Scientist: The target is a death-on-curing family toxin from a type II toxin-antitoxin system.

Target sequence: MIYFTEAEILYFHDRVLAQFGGTPGVRDRGLLRSALEQPAMSVFGQETHPTPELKAAAYLYHLARNHPFIDGNKRTAYTAMALFLRLNAIRFQANEDELFDLTLAVANGQMSKAEIAMWIAERR

Starting binder: EEEEEEEEEEIKSGIEFAKKIYEILELLDEEEDEEEIEERYPDIKDLIPVLKKMLKLFKRKKLKQ

Folding the sequences together gives this model.
């Protein structure tokens, strides 16, 4: 499994802000690194997020919840999840309202990573 | 109220950005000419070579697994 590097996430963050506006910059580099370490995390040789859906959910959840950037945390979090799934050839069907509700619910602490992964799996 | 509007705009713009990236990745998978893709998405054409590299890398790892 290949994971996004910090440099790749910073690049996507920079590009989304260039397109849609917002104050550039990382608010907390430690929180950014912490969020990006989650998808690949293993404990005693067992992956904490064993499926691609759970790994994608970890990107959305931890980036949206950790707030590592000055602006664009939710945008970058959603982009990271969606791109991770697409690069792993996992497609799902959702309209813009469903995607909005998902992202908002996660940002507000209303969905667990397991619930996000199930949300994705139900729409494959 | 102002905060809610900014949050809505932030989420919607992220969905729009990801949608453009998705379409580029679809076109790259179909092996369309990169020059034609650049013509369709001139505002983010600098992302095309990065996305192509990532797509190749992810495909290689998937085949090993």
């Amino acid at each position: 499994m290949i994971y996004f590097t910090e440099a790749e996430i910073l690049y996507f963050h920079d590009r989304v802000l260039a397109q849609f506006g917002g104050t550039p910059g990382v608010r907390d580099r430690g929180l950014l690194r912490s969020a990006l370490e989650q998808p690949a995390m293993s404990v005693f040789g067992q992956e904490t997020h064993p499926t691609p859906e759970l790994k994608a959910a970890a990107y959305l959840y931890h980036l949206a919840r950790n707030h590592p950037f000055i602006d664009g945390n939710k945008r970058t979090a959603y982009t990271a999840m969606a791109l991770f799934l697409r690069l792993n050839a996992i497609r799902f069907q959702a309209n813009e309202d469903e995607l909005f509700d998902l992202t908002l619910a996660v940002a507000n602490g209303q969905m667990s990573k397991a619930e996000i992964a199930m949300w994705i799996a139900e729409r494959r | 109220e102002e905060e809610e509007e900014e949050e809505e705009e932030e989420i919607k713009s992220g969905i729009e950005f990801a949608k453009k990236i998705y379409e580029i990745l679809e076109l790259l998978d179909e092996e369309e000419d990169e020059e034609e893709i650049e013509e369709r998405y001139p505002d983010i054409k600098d992302l095309i070579p990065v996305l192509k590299k990532m797509l190749k890398l992810f495909k290689r790892k998937k085949l090993k697994q």

All structures and changes in binding discussed here are computed predictions, not laboratory measurements.

What happens when the binder takes the swaps K12R, F17Y and L25V?

Colleague: Predicted affinity rises, and this becomes the working design. In the binder's first helix, Arg12 keeps the old lysine's contact with target Phe100 and adds a salt bridge to Asp97. Tyr17 stays against target Val16 and Phe20, exchanging Arg15 and Thr79 for Gln19. The shorter Val25 still meets target Arg86 but loses Leu87. The new charge pair plausibly helps, though no swap can be credited separately.

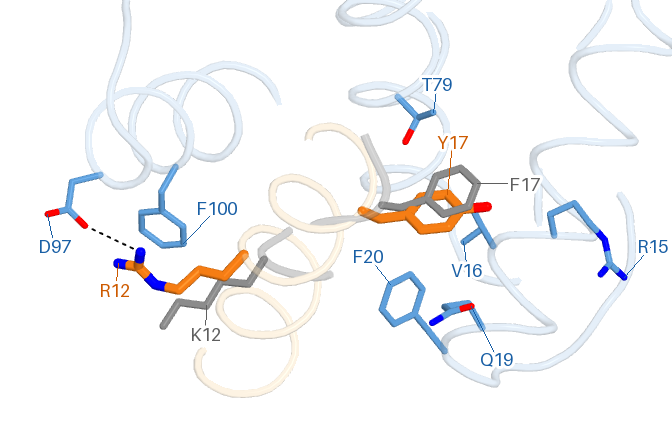
F17Y and K12R, with old side chains gray, new ones orange, and target residues, including Val16, Gln19, Asp97 and Phe100, blue. These views use one predicted model apiece and draw its polar contacts as dashes; only those that persist from model to model count as bonds in the text.

Scientist: What about adding I11L, Y17V and L51K?

Colleague: The modelled interface deteriorates sharply. In the working design, Ile11 rests against target Phe100 and its neighbors, Tyr17 against Val16, Gln19 and Phe20, and Leu51 against Phe12 and Leu83. Putting lysine in that last, oily patch could be costly, but this candidate cannot be placed reliably, so its contacts are unknown.

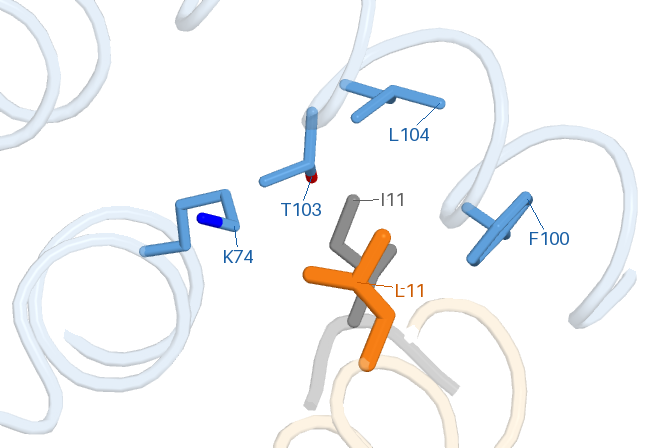
I11L beside target Lys74, Phe100, Thr103 and Leu104.

Scientist: How does E10G fare alone?

Colleague: It is disfavored by the calculation. Binder Glu10 lies against target Lys74 and Arg75, forming a salt bridge with the lysine, whereas glycine only grazes Phe20 and Arg75. Removing an acid from this basic patch probably hurts, and glycine may also loosen the helix.

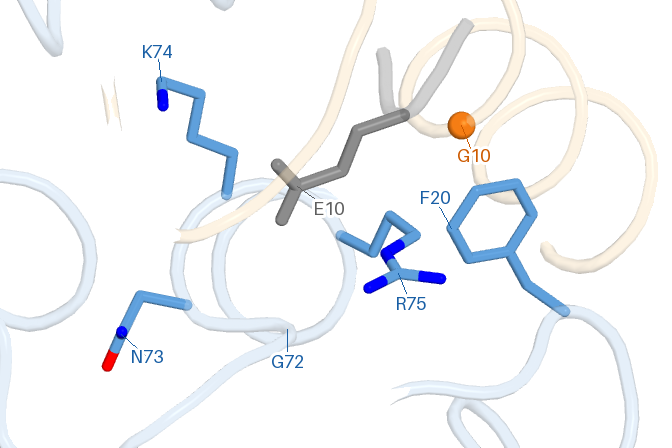
E10G near target Phe20, Lys74 and Arg75.

Scientist: And E16R together with L57R?

Colleague: The modelled interface improves, so both join the working design. Binder Glu16 had no stable partner, while Arg16 pairs with target Glu96. In the third helix, Leu57 merely brushed target Ile2. Arg57 settles against it, hydrogen bonds to the backbone of target Tyr3 and forms a salt bridge with target Glu8. Each arginine finds an acid, so either or both could explain the gain.

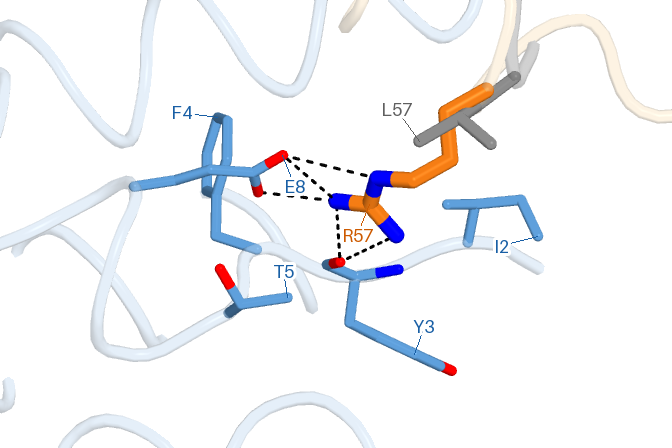
L57R with target Ile2, Tyr3 and Glu8.

Scientist: What do S13V and Y17N do?

Colleague: Predicted affinity falls. Binder Ser13 touched target Phe20, but valine holds no lasting contact. Tyr17, which now lies along target Arg15, Val16 and Gln19, gives way to an asparagine that meets only Phe20. Losing the ring's broad surface may matter, although the two swaps cannot be separated.

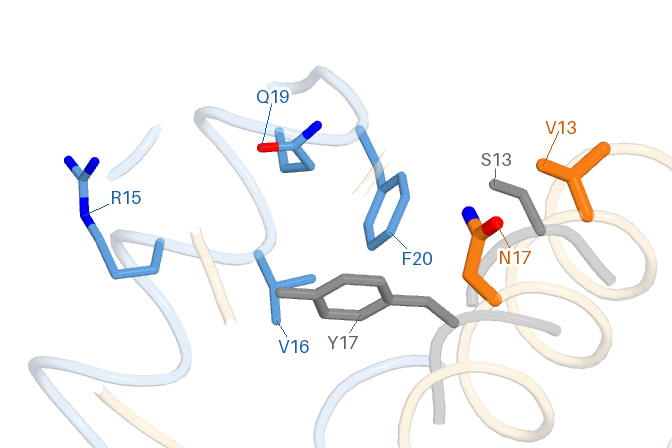
Y17N and S13V beside target Arg15, Val16, Gln19 and Phe20.

Scientist: Suppose the candidate carries I11R and R57A.

Colleague: The calculation disfavors it. Arg11 keeps the isoleucine's contacts with target Phe100 and Thr103, but brings a positive charge close to target Lys74. Ala57 gives up the arginine's links to target Ile2, Tyr3 and Glu8. Repulsion at one site and lost attraction at the other are both reasonable explanations.

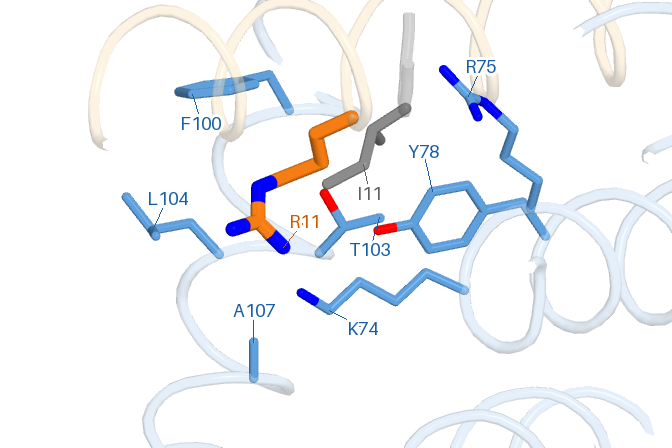
I11R among target Lys74, Tyr78, Phe100, Thr103 and Leu104.

Scientist: What if E10G is paired with F58M?

Colleague: The modelled interface deteriorates. Glycine removes binder Glu10's salt bridge, which in this working design goes to target Arg75. Met58 retains target Ile2 and Leu87 but misses Tyr3, Phe4 and Phe84, which the phenylalanine reached. Since E10G was unfavorable alone, the methionine need not be responsible.

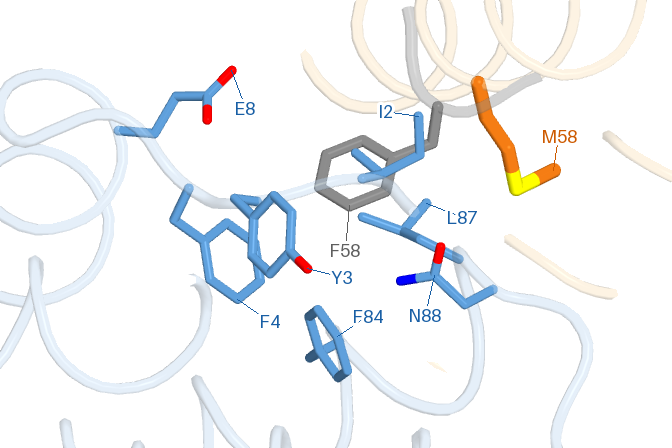
F58M with target Ile2, Tyr3, Phe4, Phe84 and Leu87.

Scientist: How about E5D?

Colleague: Predicted affinity is essentially unchanged, and Glu5 stays. The swap shortens an acidic side chain in the binder's opening loop, and neither version engages the target consistently here.

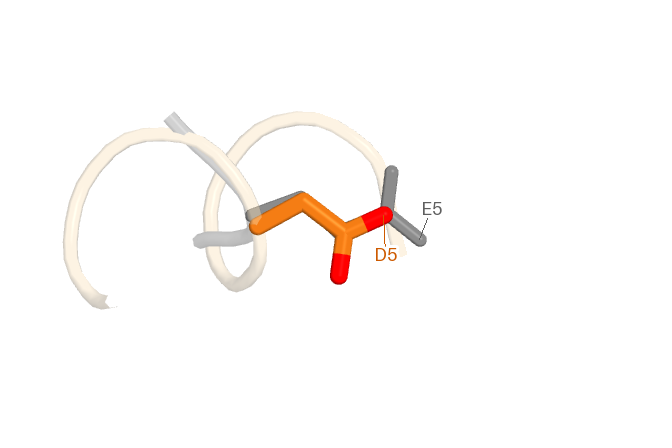
E5D, with no target residue close enough to draw.

Scientist: What comes of Y17H with R57F?

Colleague: Predicted affinity falls steeply. His17 contacts target Phe20 in place of the tyrosine's Arg15, Val16 and Gln19. Phe57 hardly reaches target Glu8, and its ring can supply neither the arginine's salt bridge nor its hydrogen bond to the Tyr3 backbone. Both losses may contribute.

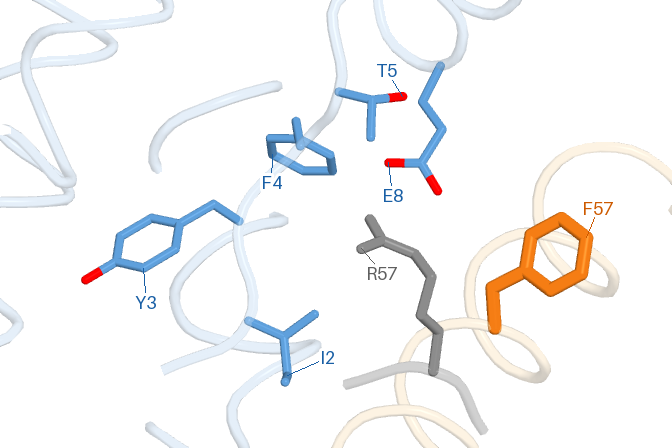
R57F near target Ile2, Tyr3 and Glu8.

Scientist: And E8L in the binder's first helix?

Colleague: That swap is disfavored by the calculation. Leucine keeps the glutamate's contact with target Phe100 and adds Leu104, which looks like a sensible hydrophobic match. Elsewhere, however, binder Glu9 and Glu10 lose touch with target Phe20. The local contacts don't explain the result, though a shift of the helix might.

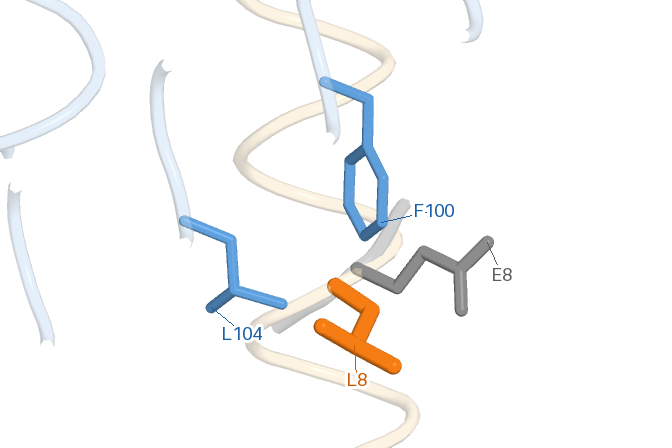
E8L beside target Phe100 and Leu104.

Scientist: Where do R12E and Y17G lead?

Colleague: To a fall in predicted affinity. Binder Arg12 forms salt bridges with target Glu96 and Asp97, and reversing its charge removes them, leaving the Phe100 contact. Gly17 has no side chain to cover target Arg15, Val16 and Gln19, and only skims Phe20. Either change could account for the drop.

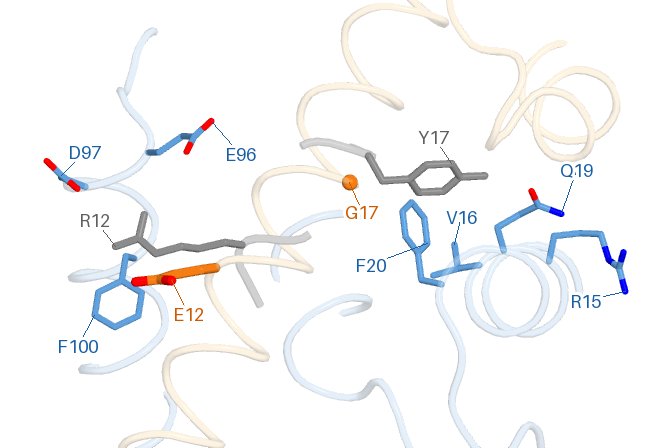
R12E and Y17G with target Arg15, Val16, Gln19, Glu96, Asp97 and Phe100.

Scientist: How does a candidate with Y17D and E26Q compare?

Colleague: Its modelled interface deteriorates. Asp17 meets target Phe20 instead of the tyrosine's partners. Farther along the helix, Glu26 paired with target Arg86 and Arg91, while neutral glutamine makes only glancing contact with Arg86. Those arginines would be expected to prefer an acid, but this candidate doesn't isolate that effect.

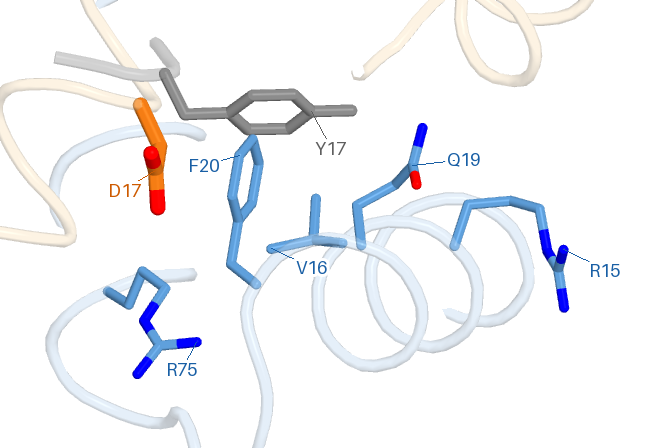
Y17D near target Arg15, Val16, Gln19 and Phe20.

Scientist: What about V50Y and R60I in the third helix?

Colleague: The calculation has no real preference, so the working design stands. Tyr50 keeps the valine's contact with target Tyr11 and extends to Glu8. Arg60 scarcely reached target Ile2, and isoleucine finds no regular partner. The larger ring adds contact without an evident benefit in this pairing.

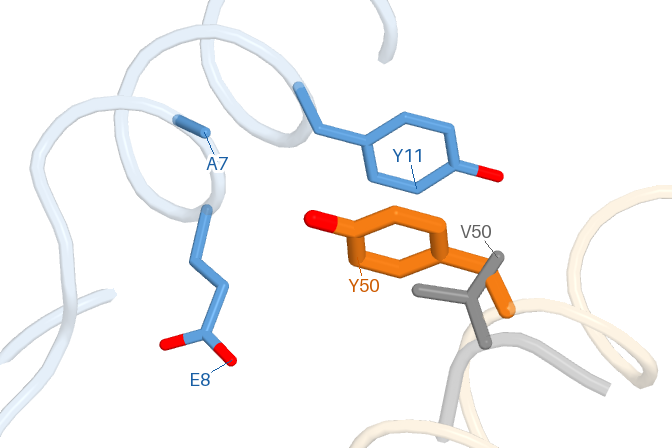
V50Y beside target Ala7, Glu8 and Tyr11.

Scientist: And Y22M with F58K?

Colleague: Predicted affinity holds about level, and neither swap is kept. Met22 stays on target Arg86, as the tyrosine did, and adds Ala82. Lys58 abandons the phenylalanine's hydrophobic cluster, just brushing target Ile2. Either Phe58 matters less than its contacts suggest, or gains elsewhere compensate, such as binder Val25 reaching target Leu87.

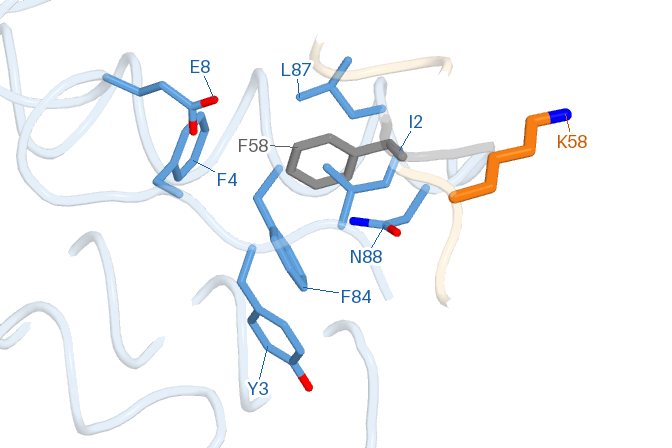
F58K with target Ile2, Phe4, Phe84 and Leu87.

Scientist: What does E1Q do?

Colleague: It is favored by the calculation and enters the working design. It removes a negative charge at the binder's amino terminus, but neither glutamate nor glutamine has a persistent target partner, so the contacts offer no explanation.

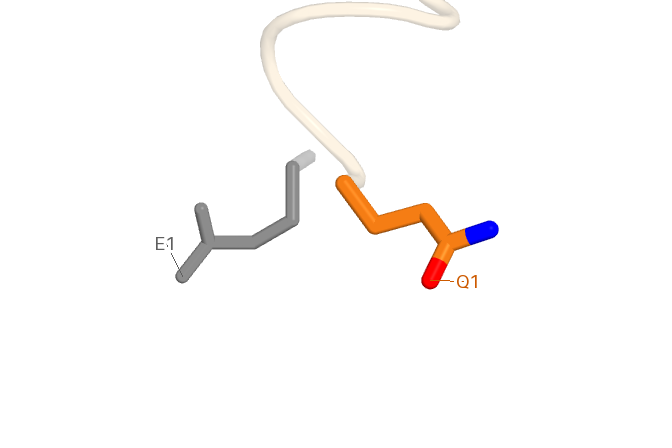
E1Q, with no target residue near enough to show.

Scientist: Suppose E26Y, M54R and R57V come together.

Colleague: The modelled interface deteriorates severely. Tyr26 loses the glutamate's salt bridges to target Arg86 and Arg91. Val57 lets go of target Glu8 and the Tyr3 backbone. Arg54 takes over those links, but sacrifices the methionine's packing against target Phe4 and Phe12. Relocating the arginine apparently cannot make up for the combined losses.

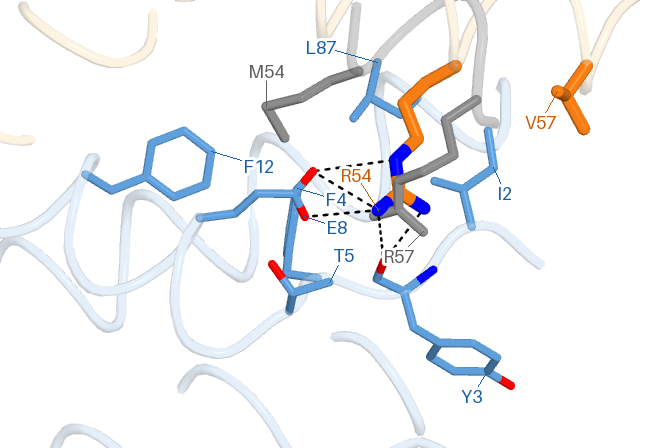
M54R and R57V among target Ile2, Tyr3, Phe4, Glu8 and Phe12.

Scientist: What happens with E7S and D46E?

Colleague: Predicted affinity rises, and both are carried forward. Locally, each removes a salt bridge: Ser7 in the opening loop releases target Lys74, and Glu46 in the third helix only grazes target Arg15, the aspartate's former partner. However, binder Glu3 now hydrogen bonds to target His67, and the backbone of binder Glu4 pairs with that of target Ile70. The gain may come from the loop settling differently, though neither swap is tested alone.

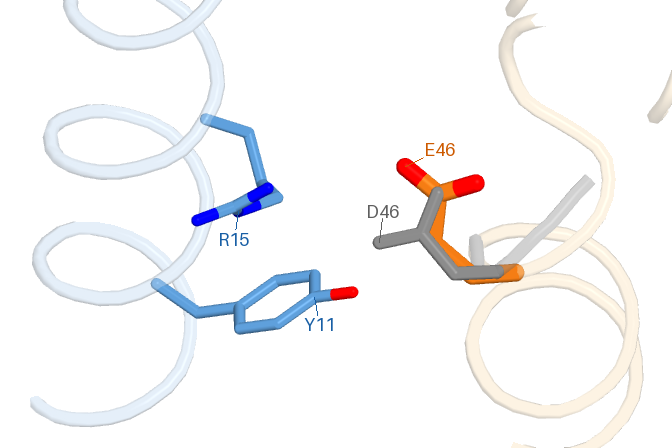
D46E beside target Tyr11 and Arg15.

Scientist: Which design comes out best overall?

Colleague: The one combining E1Q, E7S, K12R, E16R, F17Y, L25V, D46E and L57R. The calculation favors it strongly over the start, and its interface is predicted with confidence.

Its sequence is: QEEEEESEEEIRSGIRYAKKIYEIVELLDEEEDEEEIEERYPDIKELIPVLKKMLKRFKRKKLKQ

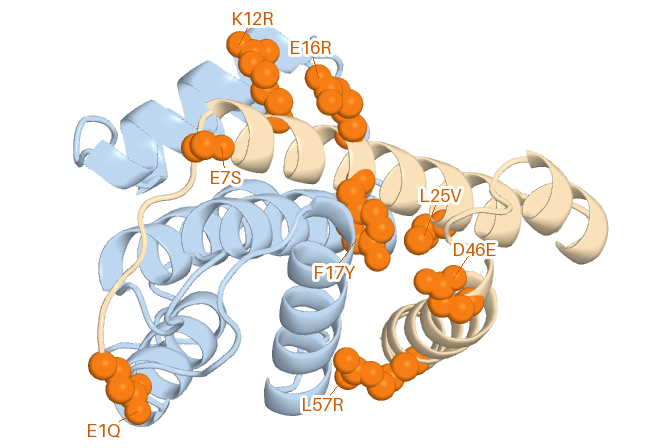
The final complex, with the target pale blue, the binder pale orange and side chains that differ from the start as orange spheres.

Scientist: So what does this target want from a binder?

Colleague: The predictions favor hydrophobic packing from two helices, bordered by matched charges. Binder Ile11 and Ile15 cover target Phe100, while Ile21, Leu51 and Met54 gather around target Phe12. Tyrosine is the preferred residue at binder position 17, along target Arg15, Val16 and Gln19. Every candidate replacing it is disfavored, although each also carries other swaps.

For charge, the favored designs put arginines at binder positions 12 and 16, facing the target's Glu96 and Asp97 patch, and at 57, reaching target Glu8 and the Tyr3 backbone. Acids at binder positions 26 and 29 face target Arg91 and Arg86. Binder Glu10 sits by target Arg75, and in the final model the loop's Glu5 and Glu6 supply the salt bridges to target Lys74 and Arg75.

The clearest things to avoid in the binder are glycine at 10 and leucine at 8, each disfavored alone. Combined swaps also argue against positive charges at 11, 51 and 54, and against removing the charged partners at 12, 26 and 57. Positions 22, 50, 58 and 60 appear more tolerant, and extra contact at one position does not by itself mean higher predicted affinity.